# Side chains at the interface of a minibinder and a Mycena protein

Target, a glycoside hydrolase family 81 protein from Mycena (possibly a single domain of it): MRFSATLAVLASVVGFATAADNRLLYQLPSSETPVSFAVAFGNACASYAPALGAGLTFRYFQVQPGNFQGQNTETQAKIFCSFQDAAGVASLFTNEVATSVGATAL

Starting binder, a 65-residue minibinder: QEIEKVKIVELGPDEIYELFQSKTPDLEGPFKLFILQKPGGSKIKIFAWPGEEPSKEDLREILSQ

A model of the two together, with the target as the first chain:
């Protein structure tokens, strides 16, 4: 017997995890509203060439207006850009994409 | 329970104009844009989802962020 069901069970127990908070806080470009930024960020995220060139598949993105205290809803947002591999493992490109559309990390 | 209290609206160009009175670039990616509104309208998420609308299970992930 070269494989063990016990090992698979232990991997399942060790593998339990709470959802990670992938959001990063960004200052929006002064020319953008949260909605117009979401379109620009989303277009850049879904077409992000380094991720696509690595064989990753676009997963989804979010733009949530305001900082983590719910303030500055017109000028800041919590954002992320997510891709996945064939196994469904997520990779984030939030910083690269946000910078490419003129947002500034806070 | 929290899923049953949120409202999801797909944002096409007309909906974006009507809701925000702004002209935005066209969506170019393989996704649809959605706005998620909690009860009372105090928290808004703008998110994209590839293909069709998210399932209940997808919404749990979206809300967990």
């Amino acid at each position: 017997m070269r494989f063990s069901a016990t090992l698979a069970v232990l991997a399942s127990v060790v593998g339990f995890a709470t959802a990670a908070d992938n959001r990063l806080l960004y200052q929006l470009p002064s020319s953008e509203t949260p909605v117009s930024f979401a379109v620009a960020f989303g277009n850049a995220c879904a077409s992000y060439a380094p991720a696509l060139g690595a064989g990753l598949t676009f997963r989804y993105f979010q733009v949530q207006p305001g900082n983590f205290q719910g303030q500055n809803t017109e000028t800041q947002a919590k954002i992320f850009c997510s891709f996945q591999d064939a196994a469904g493992v997520a990779s984030l490109f939030t910083n690269e994409v946000a910078t490419s559309v003129g947002a500034t990390a806070l | 329970q929290e899923i049953e209290k949120v409202k999801i609206v797909e944002l096409g160009p007309d909906e974006i104009y009507e809701l925000f009175q702004s002209k935005t670039p066209d969506l170019e990616g393989p996704f649809k844009l959605f706005i998620l509104q909690k009860p009372g309208g105090s928290k808004i998420k703008i998110f994209a989802w590839p293909g069709e609308e998210p399932s209940k299970e997808d919404l749990r992930e979206i809300l967990s962020q």

The site on the target pairs a helix, bearing Val35, Val39, Gly42, Asn43 and Ala46, with a strand running from Phe58 to Pro65. Target Phe80 and a loop from Ala20 to Arg23 complete it.

All structures and outcomes here are computed predictions, not measurements. Each round compares one substitution in the binder with the reference, the best design up to that point.

## The loop at position 31 and the binder's helix

Does changing phenylalanine 31 to aspartate weaken or strengthen association with the target? It is predicted to weaken it. Binder Phe31 reaches from a loop to target Gly42, Asn43, Ala46, Phe58 and Phe61, whereas the variant cannot be placed reliably. A short, charged side chain is probably a poor match for this largely nonpolar patch.

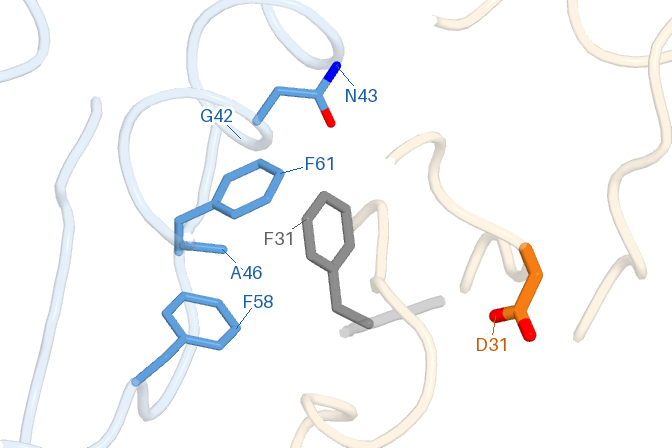
Phenylalanine 31 (gray) to aspartate (orange), overlaid on the reference pose, with target Gly42, Asn43, Ala46, Phe58 and Phe61 in blue. Throughout, dashed lines are the polar contacts of just the one model drawn; the text counts only contacts that most of the models share.

Is complex formation favoured or disfavoured by isoleucine 62 to glutamine? Disfavoured, in the model. Ile62, in the binder's helix, makes a backbone hydrogen bond to target Gln62. Glutamine has the same backbone, which suggests that the nonpolar side chain matters too, but the variant's position is too uncertain to show how.

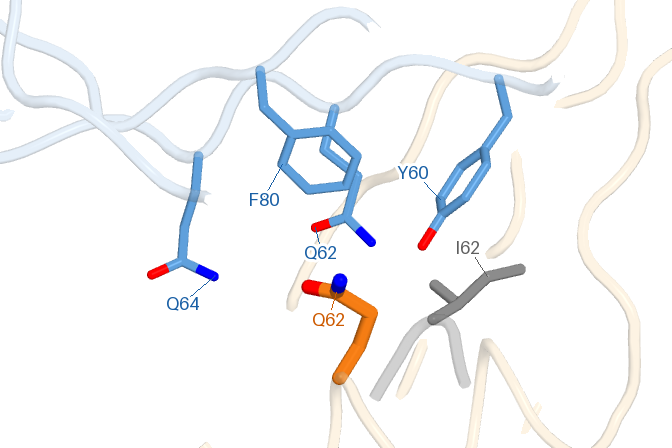
Isoleucine 62 to glutamine, overlaid on the reference pose, with target Tyr60, Gln62, Gln64 and Phe80.

## The paired strands

In what direction, if any, does lysine 45 to isoleucine move predicted binding? Downward. Lys45, on the binder's fourth strand, rests against target Gln64, and the variant has no dependable placement. A long, flexible side chain may suit this polar neighbour better than a branched hydrocarbon does.

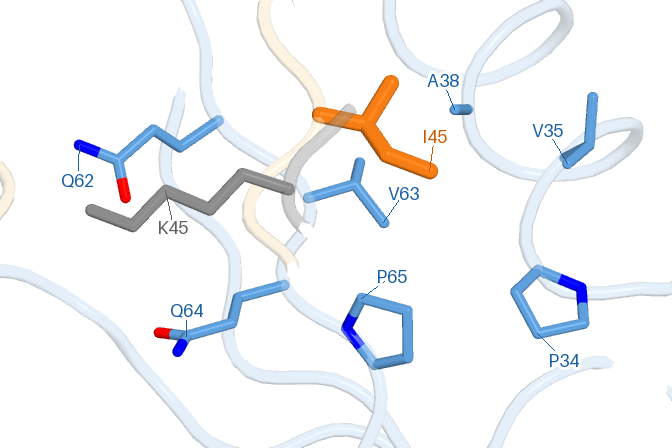
Lysine 45 to isoleucine, with target residues including Gln62, Val63, Gln64 and Pro65.

Does alanine 48 to glycine make the association less stable? No, it is predicted to become far more stable, and this variant becomes the reference. The strand residue gives up its packing against target Phe61 but keeps their backbone hydrogen bond, while binder Pro50 gains contact with target Phe58 and Arg59. Removing the methyl group plausibly lets the two strands settle closer together.

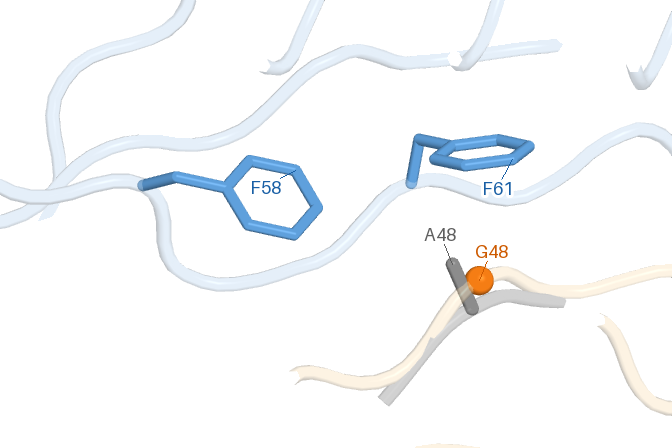
Alanine 48 to glycine, with target Phe58 and Phe61.

## Facing the target's helix

How does phenylalanine 31 to tyrosine fare against the reference? About equally in the prediction, so it is not kept. The ring still lies against target Gly42, Ala46, Phe58 and Phe61, and tyrosine adds hydrogen bonds to the backbone and side chain of target Asn43. These may only repay the cost of taking its hydroxyl out of water.

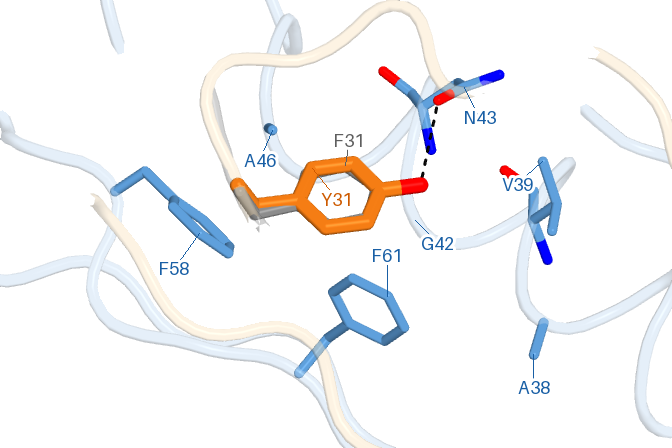
Phenylalanine 31 to tyrosine, with target residues including Gly42, Asn43, Ala46, Phe58 and Phe61.

Does phenylalanine 31 to arginine give the target a stronger partner? No, a far weaker one is predicted. Arginine holds none of the ring's contacts steadily, and binder Gly29 loses its backbone hydrogen bond to target Asn43. A long, charged side chain apparently cannot stand in for an aromatic face.

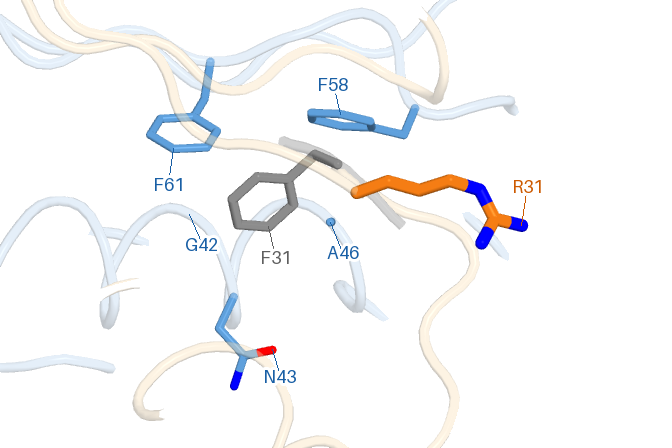
Phenylalanine 31 to arginine, with target Gly42, Asn43, Ala46, Phe58 and Phe61.

Does isoleucine 16 to methionine weaken or strengthen the modelled association? It does neither, and isoleucine stays. On the binder's second strand, Ile16 leans on target Val35, while methionine only grazes Val35 and Val39. Binder Pro30 also loses touch with target Ala46, so both lost contacts seem dispensable here.

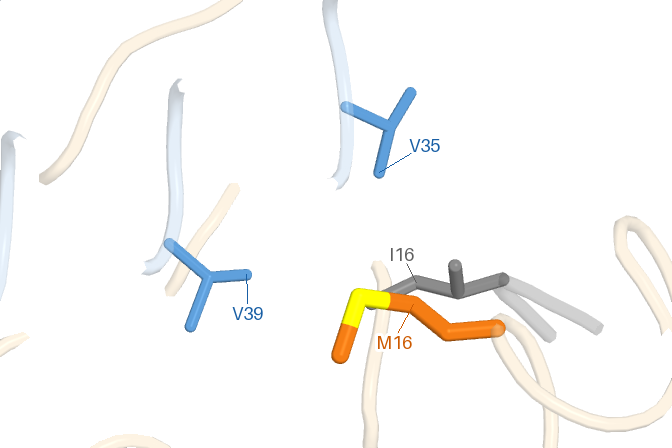
Isoleucine 16 to methionine, with target Val35 and Val39.

## Around the target's aromatic residues

Is complex formation favoured or disfavoured by tryptophan 49 to aspartate? Strongly disfavoured, by prediction. Trp49, on the binder's fourth strand, sits against target Tyr60, and with aspartate no trustworthy arrangement emerges. The likely cause is the exchange of a broad aromatic surface for a small charged group.

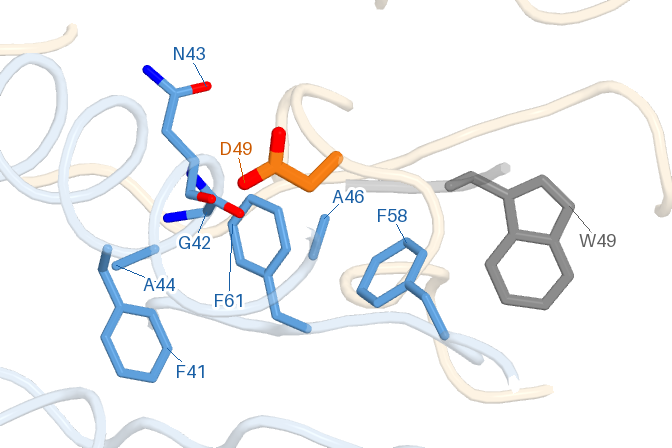
Tryptophan 49 to aspartate, overlaid on the reference pose, with target residues including Phe41, Gly42, Ala46, Phe58 and Phe61.

Which way, if any, does leucine 33 to asparagine move computed binding? Sharply downward. Leu33, on the binder's third strand, presses on target Phe61, whereas asparagine merely brushes that ring, Ala38 and Val39. Contacts along the target's helix also rearrange. The side chains are similar in size, so the polar amide is probably much of the problem.

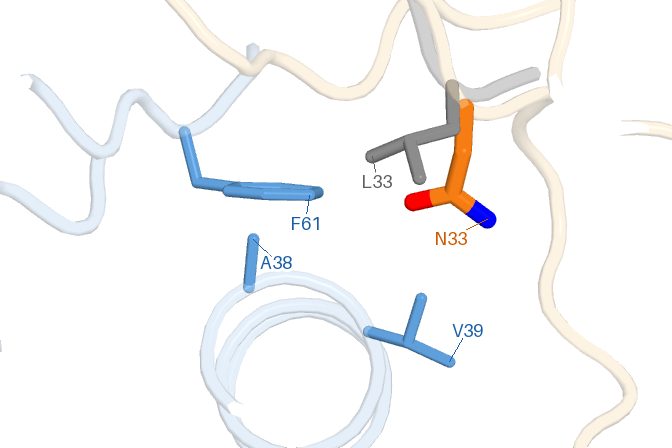
Leucine 33 to asparagine, with target Ala38, Val39 and Phe61.

Does isoleucine 62 to phenylalanine make the association less stable? Yes, much less stable in the model. In the current reference, binder Ile62 touches target Tyr60 as well as bonding to target Gln62. Phenylalanine does neither and only skims target Gln64, while binder Thr24 and Pro25 lose their contacts with the target's helix. Taken with the glutamine result, this suggests that both shape and nonpolar character count.

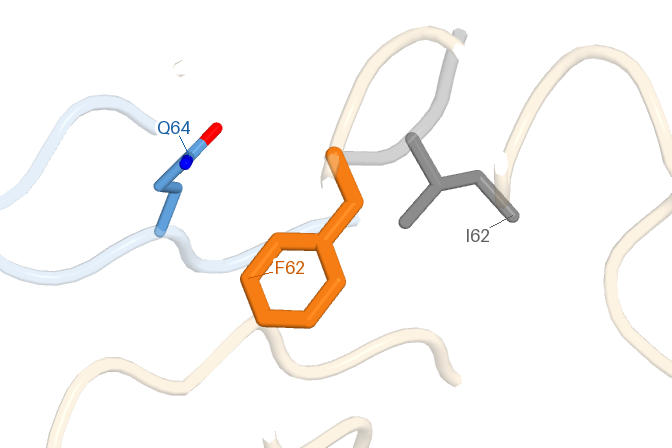
Isoleucine 62 to phenylalanine, with the reference binder overlaid on the variant's pose beside target Gln64.

How does phenylalanine 31 to glutamate compare with the reference? It is predicted to fare far worse. Of the ring's five target partners, only Phe58 remains. Binder Asp26 also loses its backbone hydrogen bond to target Asn43, and binder Pro30 its contact with target Ala46. The patch appears to resist charge of either sign.

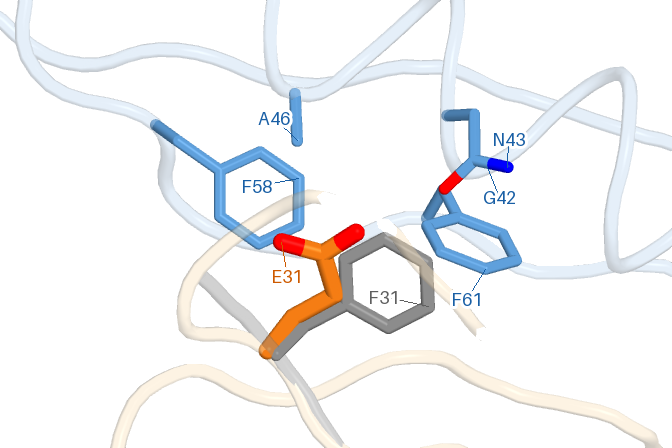
Phenylalanine 31 to glutamate, with target Gly42, Asn43, Ala46, Phe58 and Phe61.

## The binder's loop and its flanking strands

Does leucine 27 to valine give the target a stronger partner? No, the model gives an equivalent one, and leucine stays. Both loop side chains meet target Val39, so the smaller hydrocarbon seems sufficient.

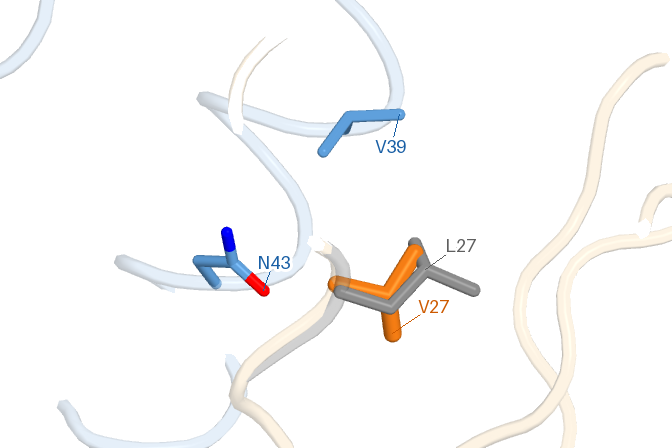
Leucine 27 to valine, with target Val39 and Asn43.

Does proline 30 to lysine weaken or strengthen the association? It is predicted to strengthen it, and Lys30 joins Gly48 in the reference. Either loop residue contacts target Ala46. Elsewhere, binder Gln1 meets target Val35 and Val39 as binder Phe20 and Thr24 give up contacts with that helix, and binder Lys45 nears the like-charged target Arg23. A more flexible loop may help, but the contacts offer no clear explanation.

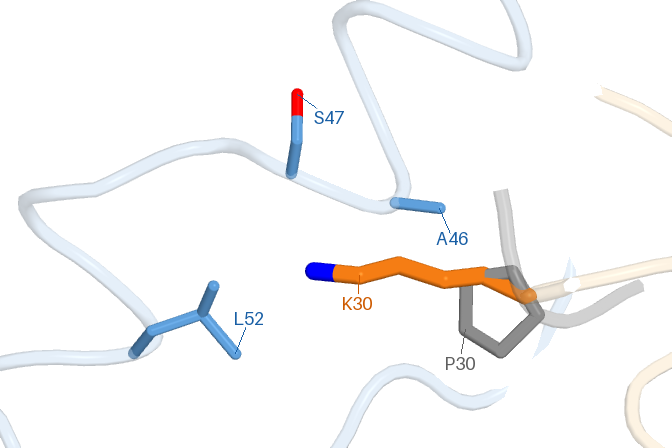
Proline 30 to lysine, with target Ala46, Ser47 and Leu52.

Is complex formation favoured or disfavoured by glutamate 28 to asparagine? Heavily disfavoured, as computed. Neither loop residue keeps a steady hold on the target in this comparison, so direct contacts do not explain the drop. The binder does shift, with its Gln1 leaving the target's helix and its Leu19 and Phe20 arriving there.

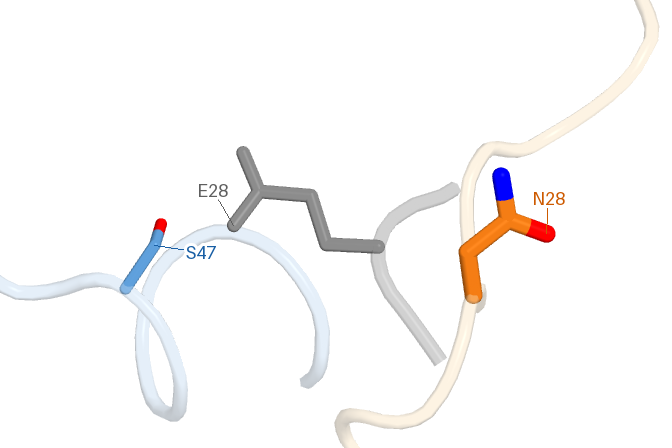
Glutamate 28 to asparagine, with target Ser47.

In what direction, if any, does serine 22 to isoleucine move predicted binding? Upward, and Ile22 is carried into the reference. On the binder's second strand, serine makes no lasting target contact, but isoleucine reaches target Val35, a natural nonpolar partner. Binder Leu27 regains target Val39, and the backbones of binder Asp26 and Glu28 bond to target Asn43. These gains apparently outweigh the loss of binder Gln1 from the helix and of binder Phe31 from target Phe58.

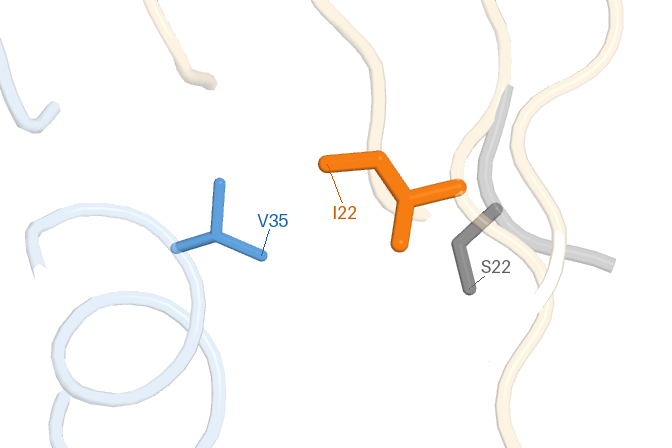
Serine 22 to isoleucine, with target Val35.

Does phenylalanine 31 to aspartate, now made in this reference, leave the association less stable? Yes, far less stable in the prediction. Aspartate touches only target Phe58, abandoning Gly42, Asn43, Ala46 and Phe61. Binder Asp26 and Glu28 lose their backbone bonds to target Asn43, suggesting that the ring also helps seat the loop.

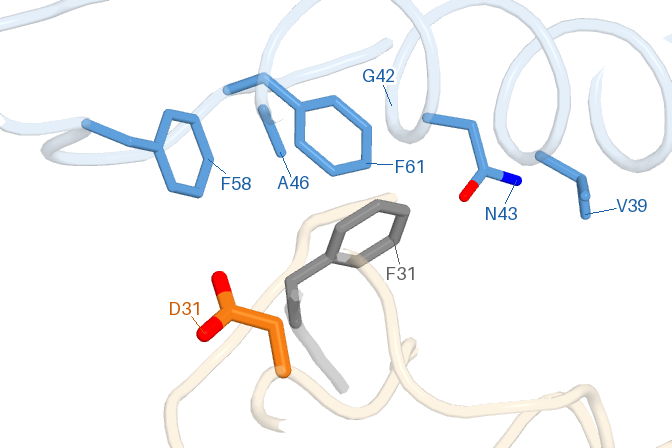
Phenylalanine 31 to aspartate, with target Val39, Gly42, Asn43, Ala46, Phe58 and Phe61.

How does leucine 33 to valine fare against the reference? Worse, according to the model. Valine scarcely reaches target Phe61, where leucine packs, and the same two loop bonds to target Asn43 disappear. This strand position seems to need length as well as nonpolar character.

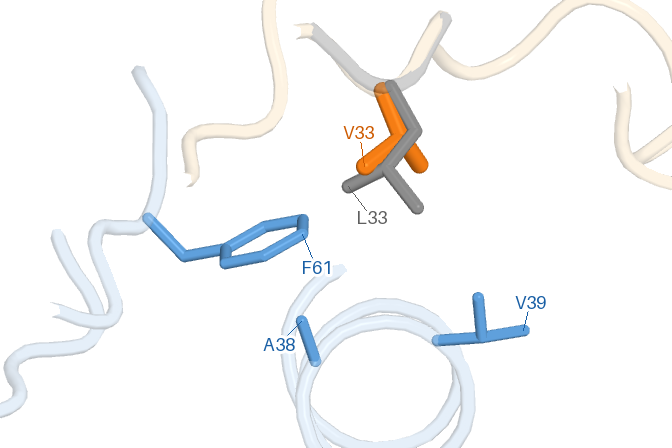
Leucine 33 to valine, with target Ala38, Val39 and Phe61.

Does glutamate 28 to serine give the target a stronger partner? No, an equivalent one is expected, so glutamate stays. Serine preserves the packing and backbone bond with target Asn43 and adds a side-chain hydrogen bond to it. Negative charge therefore seems unnecessary here, which leaves the asparagine result, from an earlier reference, unexplained.

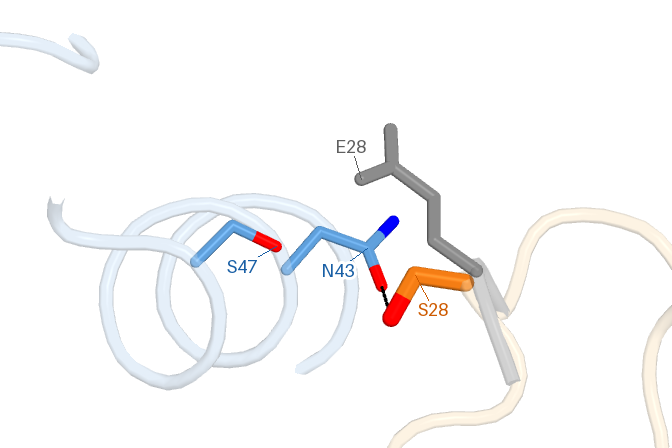
Glutamate 28 to serine, with target Asn43 and Ser47.

## The whole interface

The best design of the series combines serine 22 to isoleucine, proline 30 to lysine and alanine 48 to glycine. It is predicted to bind far better than the starting binder, and its interface is modelled with confidence.

Its sequence: QEIEKVKIVELGPDEIYELFQIKTPDLEGKFKLFILQKPGGSKIKIFGWPGEEPSKEDLREILSQ

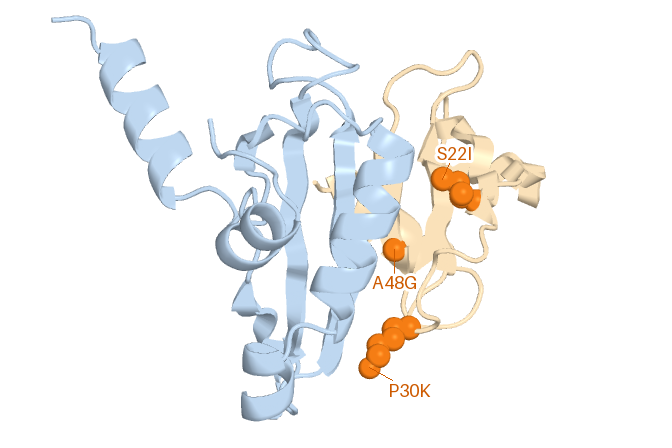
The final complex, with the target pale blue, the binder pale orange and the substitutions at binder positions 22, 30 and 48 as orange spheres.

Along the target's strand, the predictions favour backbone pairing from binder Ile46 and Gly48 to target Val63 and Phe61, with glycine much preferred to alanine. Target Tyr60 is best served, among the residues tried, by binder Trp49 and Ile62, and target Gln64 by binder Lys45. Binder Glu61 forms a salt bridge with target Arg59, and binder Gln65 bonds to the target's loop, though neither they nor Ile46 are varied here.

Toward the target's helix, the predictions favour an aromatic ring at binder position 31, a nonpolar side chain with leucine's reach at 33, isoleucine at 22 and lysine over proline at 30. Binder positions 16 and 27 tolerate modest nonpolar swaps, and 28 accepts serine. The predictions argue against charge at 31, aspartate at 49, a polar or shorter side chain at 33, glutamine or phenylalanine at 62, isoleucine at 45 and asparagine at 28.